# Refining a nanobody against a Dabb family protein

The target is a small Dabb family protein from Propionibacteriales. The site is a helical surface between its residues 71 and 89, together with a neighbouring strand between residues 95 and 99.

Target sequence: MSMLAGPRVRHTVVFALRHPAGSAEEASFLEALATLAEIDGVEELQVAREVSPKNEYTHAVAMEFADEQAYRTYDADPRHQGFVTERWDAEVSAFLEVDTVALEG

The binder is a 115-residue nanobody. Both chains are numbered sequentially, without an antibody numbering scheme.

Starting binder: EVQLVESGGGLVQAGESLRLSCAASGSTFEIKNMGWYRQPPGKQREGVAAISEGDGEYYAESVKGRFAISKANAKNTVYLQMNSLRPEDTAVYYCKVRTQSAIYWGQGTQVTVSS

Modelled complex:
Amino acid sequence: MSMLAGPRVRHTVVFALRHPAGSAEEASFLEALATLAEIDGVEELQVAREVSPKNEYTHAVAMEFADEQAYRTYDADPRHQGFVTERWDAEVSAFLEVDTVALEG
Amino acid sequence: EVQLVESGGGLVQAGESLRLSCAASGSTFEIKNMGWYRQPPGKQREGVAAISEGDGEYYAESVKGRFAISKANAKNTVYLQMNSLRPEDTAVYYCKVRTQSAIYWGQGTQVTVSS
Repeated sequence: MSMLAGPRVRHTVVFALRHPAGSAEEASFLEALATLAEIDGVEELQVAREVSPKNEYTHAVAMEFADEQAYRTYDADPRHQGFVTERWDAEVSAFLEVDTVALEG
Repeated sequence: EVQLVESGGGLVQAGESLRLSCAASGSTFEIKNMGWYRQPPGKQREGVAAISEGDGEYYAESVKGRFAISKANAKNTVYLQMNSLRPEDTAVYYCKVRTQSAIYWGQGTQVTVSS
């Protein structure tokens, strides 16, 4: 039988783009990023503006996974890997990935 | 800081094979993705193959079935086996490593395939 699932994972990346704000290239990138929501296991995907004056990131993407296995399956998915290789690596100028699970207390 | 060293490039005849390797060294970071890119003469750099932390593989359509990516995690090393090489595979090949906060690129190794 299936094993007990581990804790839910929230995957967040704050990033900046090489594209000018408001450009067609920026819009194209963000639209492509949003399609990652179509990959099995991705839940609650949100793309947002980063508005803090305390850093130079311009955007954030967040998504959730039911457990670590779902996250690992997403990470290995060809659609995700293709997006990384063809879009992310060329178009993102700075980023920080933060993966979290809820504190239990 | 991560430093990348590529090796294995060279001059070969069409139809032959080469194996590239790239070793990552430097500060301790969690490696999330490793891959290979190439820049053909007079063209922009393009993705060739990548392998994720979870062992997911990606290949550009032009190399599927001929190239194979693999890694040795204990050595922080990624490999590219290039079989059935064609003149159009001629390029400088770059290794790439992505961590949680940065992308690092190697200096590149030349692969030349003559007919």

Every structure and binding effect described here is a computational prediction, not a measurement. Each design makes one substitution in the binder and is compared with the parent, the best design up to that point.

At the start, the binder's CDR1 pairs K32 with target E97 and D99, and hydrogen-bonds to target Q81 through N33. CDR2 residues S52 and Y58 lie against the helices, while framework Y37 touches target T85 and D89. CDR3 reaches across target D89, F95 and E97.

## CDR3 and the target's strand

S101T is predicted to weaken binding. Serine and threonine at this CDR3 position both only graze target F95 and L96, so the contacts do not explain the loss.

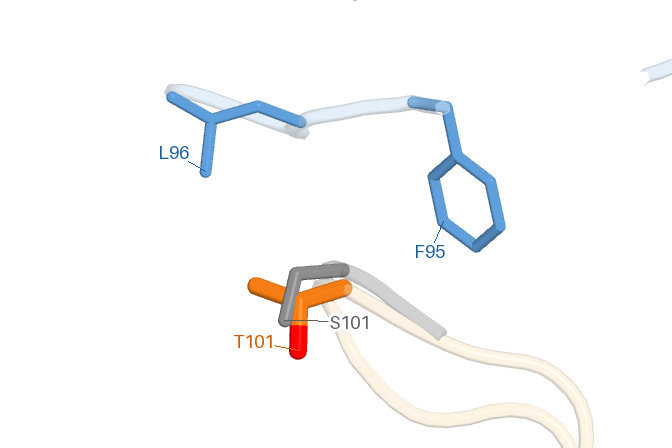
S101T beside target F95 and L96, with the old side chain gray, the new one orange and target residues blue. Only one of the repeated predictions is pictured each time, with dashes for its possible hydrogen bonds; some don't hold up in repeat predictions, and the text doesn't count them.

R98I is predicted to impair binding severely. In the parent, this CDR3 arginine rests on target F95 and forms a salt bridge with target E97. Isoleucine cannot form that bridge, but the variant has no reliable pose from which to read the cause.

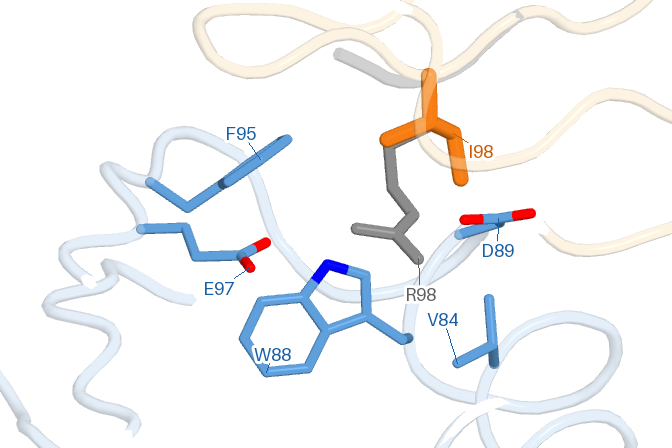
R98I laid onto the parent's pose, with target V84, W88, D89, F95 and E97.

R98S gives a better predicted binder and becomes the parent. Serine gives up both the F95 contact and the E97 salt bridge, and only brushes target D89. Binder S52 also loses its hydrogen bond to target D75. These losses do not account for a gain, but they show that the salt bridge is dispensable. A small polar side chain may fit here more easily than a long or branched one.

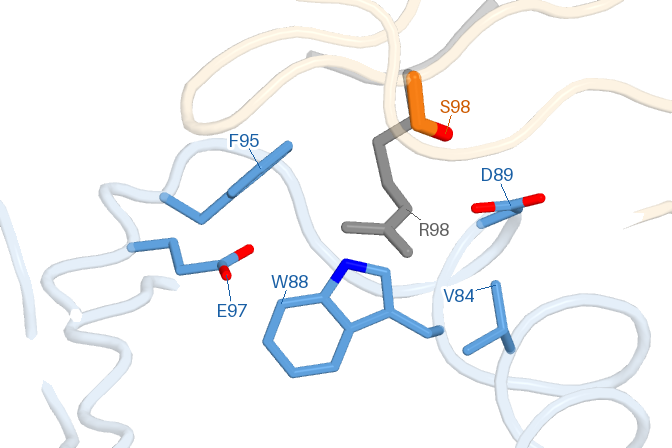
R98S with target V84, W88, D89, F95 and E97.

## CDR1 and CDR2 against the helices

N33L is predicted to weaken binding sharply. The CDR1 asparagine hydrogen-bonds to target Q81, which leucine's hydrocarbon side chain cannot do despite its similar size. The variant's placement is too uncertain to assign new contacts.

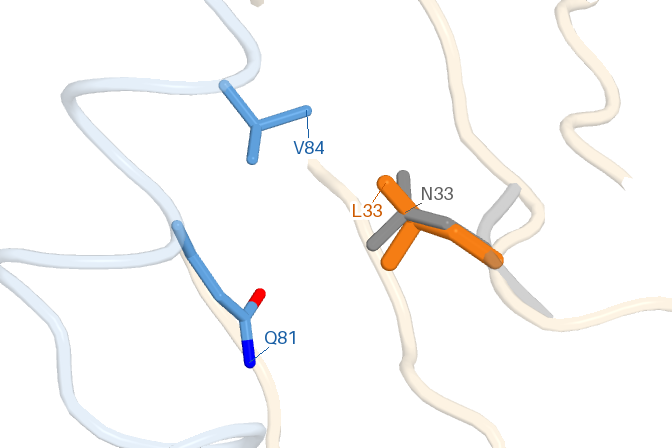
N33L with target Q81 and V84.

S52T makes a poorer predicted binder. The CDR2 serine sits against target D75 and Q81, whereas threonine sits against D75 and A76. Binder N33 loses its hydrogen bond to Q81, and binder Y58 no longer packs against target E86. The added methyl group seems to disturb the fit beyond its own position.

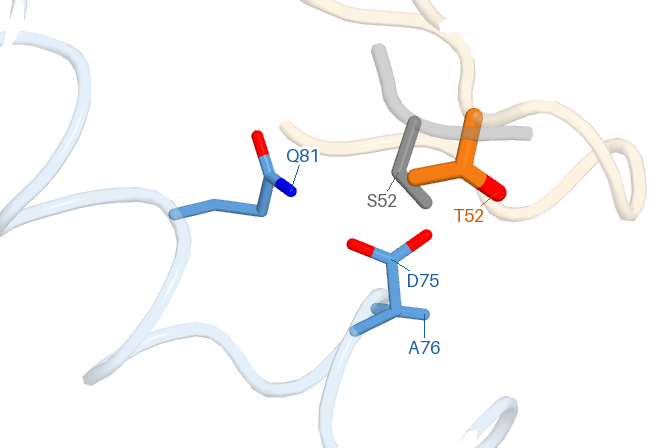
S52T among target D75, A76 and Q81.

Y58H is predicted to impair binding greatly. This CDR2 tyrosine covers target Q81, G82, T85 and E86 and hydrogen-bonds to E86. Histidine keeps a hydrogen bond to E86 but no longer packs against it, suggesting that the bond cannot make up for a smaller, more polar ring.

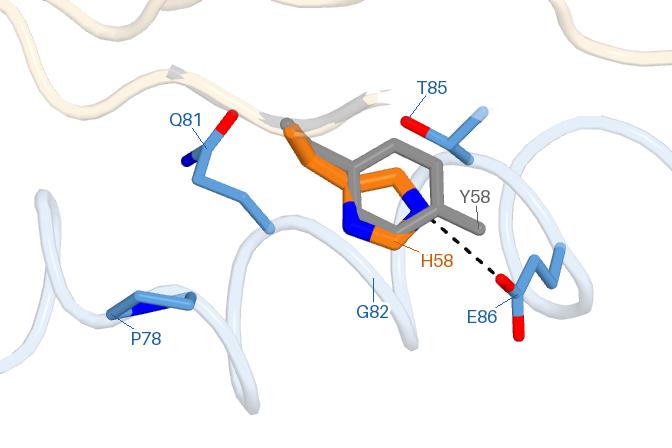
Y58H facing target P78, Q81, G82, T85 and E86.

Y58W is predicted to strengthen binding, and joins R98S in the parent. Tryptophan covers the same target residues as tyrosine, without the hydrogen bond to E86. Taken with the histidine result, this suggests that broad ring coverage matters more than that bond. Target G82 has no side chain, which plausibly lets a large, flat ring lie close to the helix.

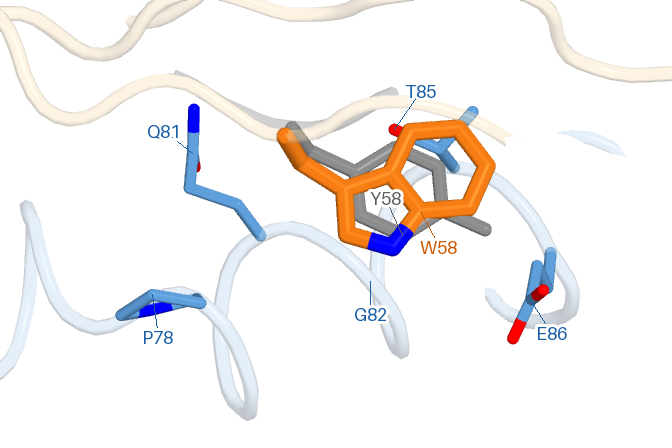
Y58W facing target P78, Q81, G82, T85 and E86.

## Across the three loops

T99E yields a much poorer predicted binder. Both the old and new CDR3 residues make only glancing contact with target F95, which leaves the result unexplained. One possibility is that the added negative charge is unwelcome near a surface carrying D89, E97 and D99.

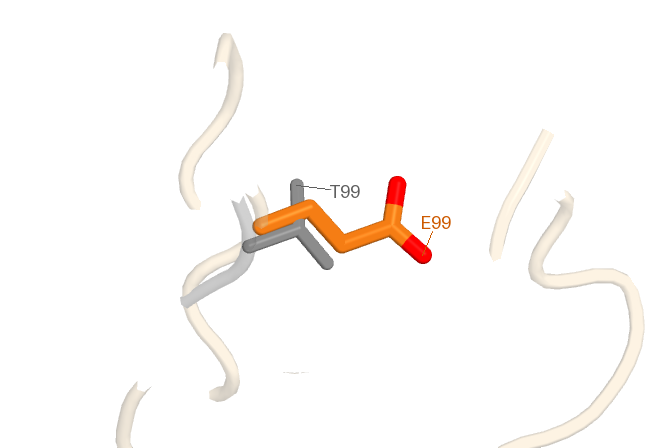
T99E, with no target residue close enough to be drawn.

N33I is predicted to impair binding heavily. The hydrogen bond to target Q81 disappears, and isoleucine hardly reaches Q81 or V84. Binder S52 loses its contact with Q81 as well. As with leucine, a nonpolar side chain appears to be a poor replacement for the amide.

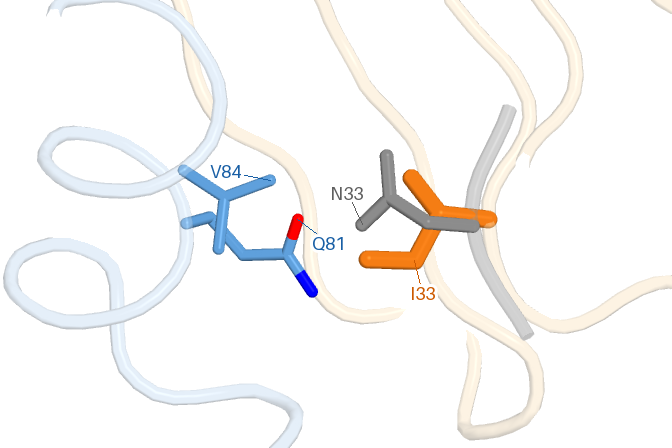
N33I with target Q81 and V84.

E57Q leaves predicted binding about the same, so the parent stands. Glutamate and glutamine at this CDR2 position both skim target A76 and P78. With so little contact, removing the charge seems to matter little.

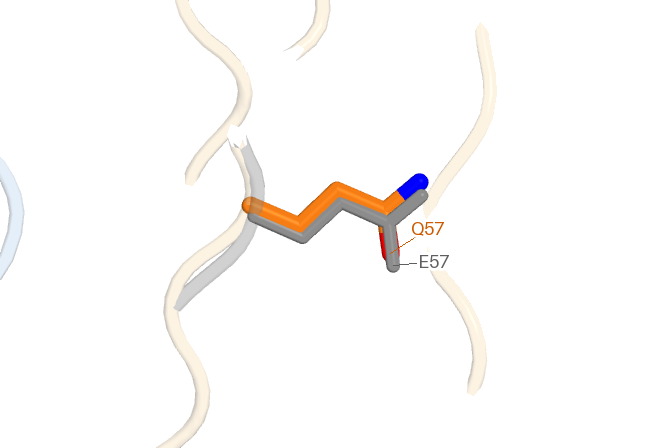
E57Q, with no target residue near enough to appear.

Q100R makes little difference to predicted binding and is not kept. The backbone of this CDR3 residue hydrogen-bonds to the backbone of target E97 with either side chain. Arginine adds packing against E97, while binder S52 loses contact with target Q81. A bond between backbones can survive a change of side chain, which may explain the tolerance.

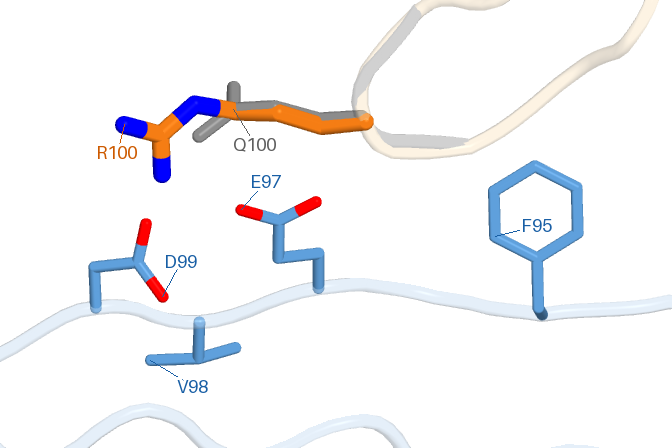
Q100R alongside target F95, E97, V98 and D99.

## The CDR2 turn and neighbouring CDR1

G56M is predicted to weaken binding substantially. The CDR2 glycine lies just within reach of target A76 and Q81. Methionine packs against A76 and binder W58 gains contact with target P78, but binder S52 comes away from D75 and Q81, and binder E53 moves away from D75. The loop appears to shift, perhaps because it needs glycine's small size or backbone freedom.

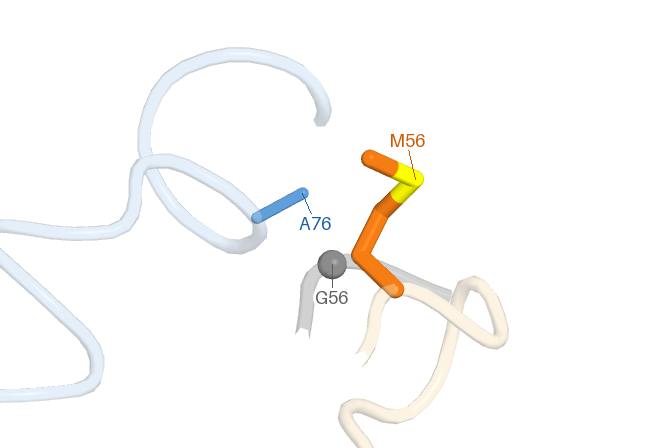
G56M next to target A76.

G54S is predicted to improve binding and is carried forward with R98S and Y58W. This CDR2 glycine scarcely meets target D75 and A76. Serine nestles against target R72 and D75, hydrogen-bonding to the backbone of R72 and, through both its side chain and its backbone, to D75. Binder S52 also regains its hydrogen bond to D75. A small hydroxyl side chain seems well suited to these closely spaced polar partners.

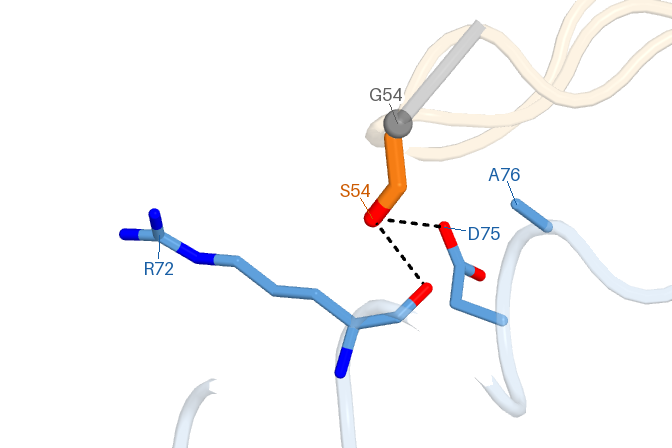
G54S with target R72, D75 and A76.

N33F produces a far poorer predicted binder. Phenylalanine packs against target Q81 and V84, and the backbone of binder G56 gains a hydrogen bond to Q81. However, the asparagine's own bond is gone, binder S54 loses its bond to the R72 backbone, and binder K32 stops packing against target E97. Even a nonpolar residue that makes good contact apparently cannot replace N33.

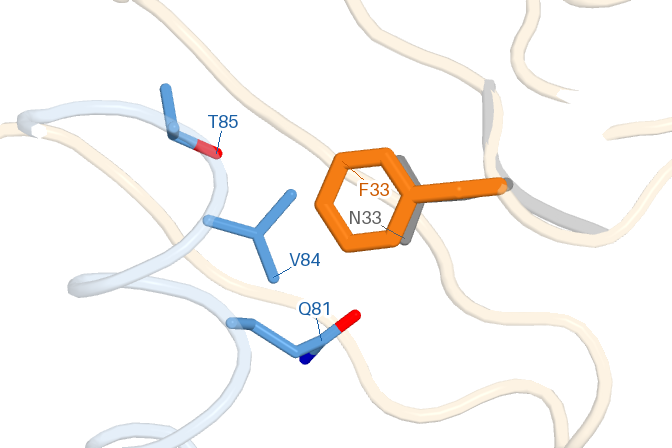
N33F with target Q81, V84 and T85.

S54R is predicted to impair binding markedly. Arginine still touches target R72, but loses serine's hydrogen bonds and brings a positive charge close to that of R72. The backbone of binder E53 also loses its hydrogen bond to target D75. Repulsion and bulk probably both disrupt the polar network.

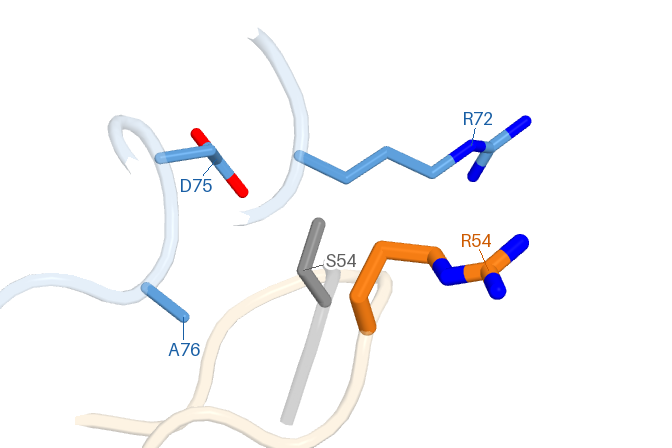
S54R with target R72, D75 and A76.

With E53R, predicted binding is essentially unchanged, and the parent is retained. The CDR2 glutamate bonds to target D75 through its backbone, while its negative charge lies close to that of D75. Arginine removes both the repulsion and the bond, and only grazes target E68, Y71 and D75. Binder K32 also loses its packing against target E97. The gains and losses may cancel.

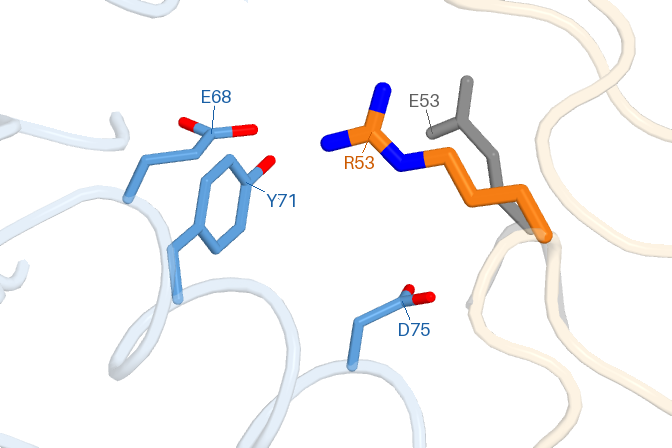
E53R with target E68, Y71 and D75.

## The whole interface

The best design overall is G54S/Y58W/R98S. It is a far better predicted binder than the starting nanobody, and its interface is modelled with confidence.

Final binder: EVQLVESGGGLVQAGESLRLSCAASGSTFEIKNMGWYRQPPGKQREGVAAISESDGEWYAESVKGRFAISKANAKNTVYLQMNSLRPEDTAVYYCKVSTQSAIYWGQGTQVTVSS

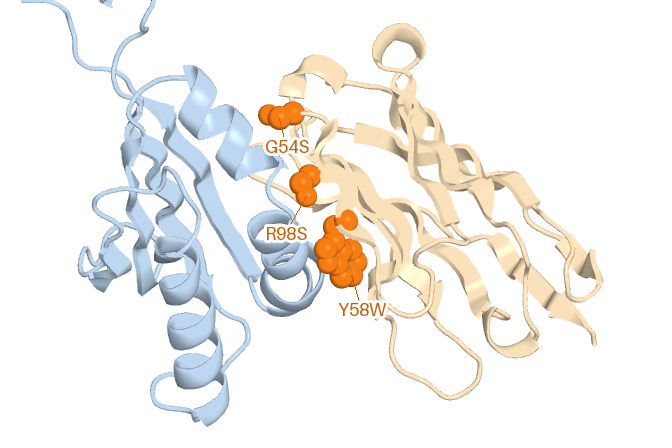
The final complex, with the target pale blue, the binder pale orange and the side chains that differ from the start as orange spheres.

Against the target's helices, the predictions favor serines at binder positions 52 and 54 to hydrogen-bond with D75 and the R72 backbone. They favor asparagine at 33 to meet target Q81, and a broad aromatic ring at 58, with tryptophan the best tried, to cover target Q81, G82, T85 and E86.

Toward the strand, binder K32 pairs with target E97 and D99, and the backbone of binder Q100 pairs with that of E97. Binder Y37, K96 and I103 gather around target D89, with Y37 also reaching T85 and I103 reaching F95. K32, Y37, K96 and I103 are never substituted, so their importance is inferred from contacts alone. At binder position 98, the predictions favor a small serine over the salt-bridging arginine.

Binder positions 53, 57 and 100 tolerate the substitutions tried. The predictions disfavor nonpolar residues at 33, histidine at 58, isoleucine at 98, glutamate at 99 and threonine at 52 or 101. They also argue against long side chains at 54 and 56, where the CDR2 turn appears to fit best with small residues.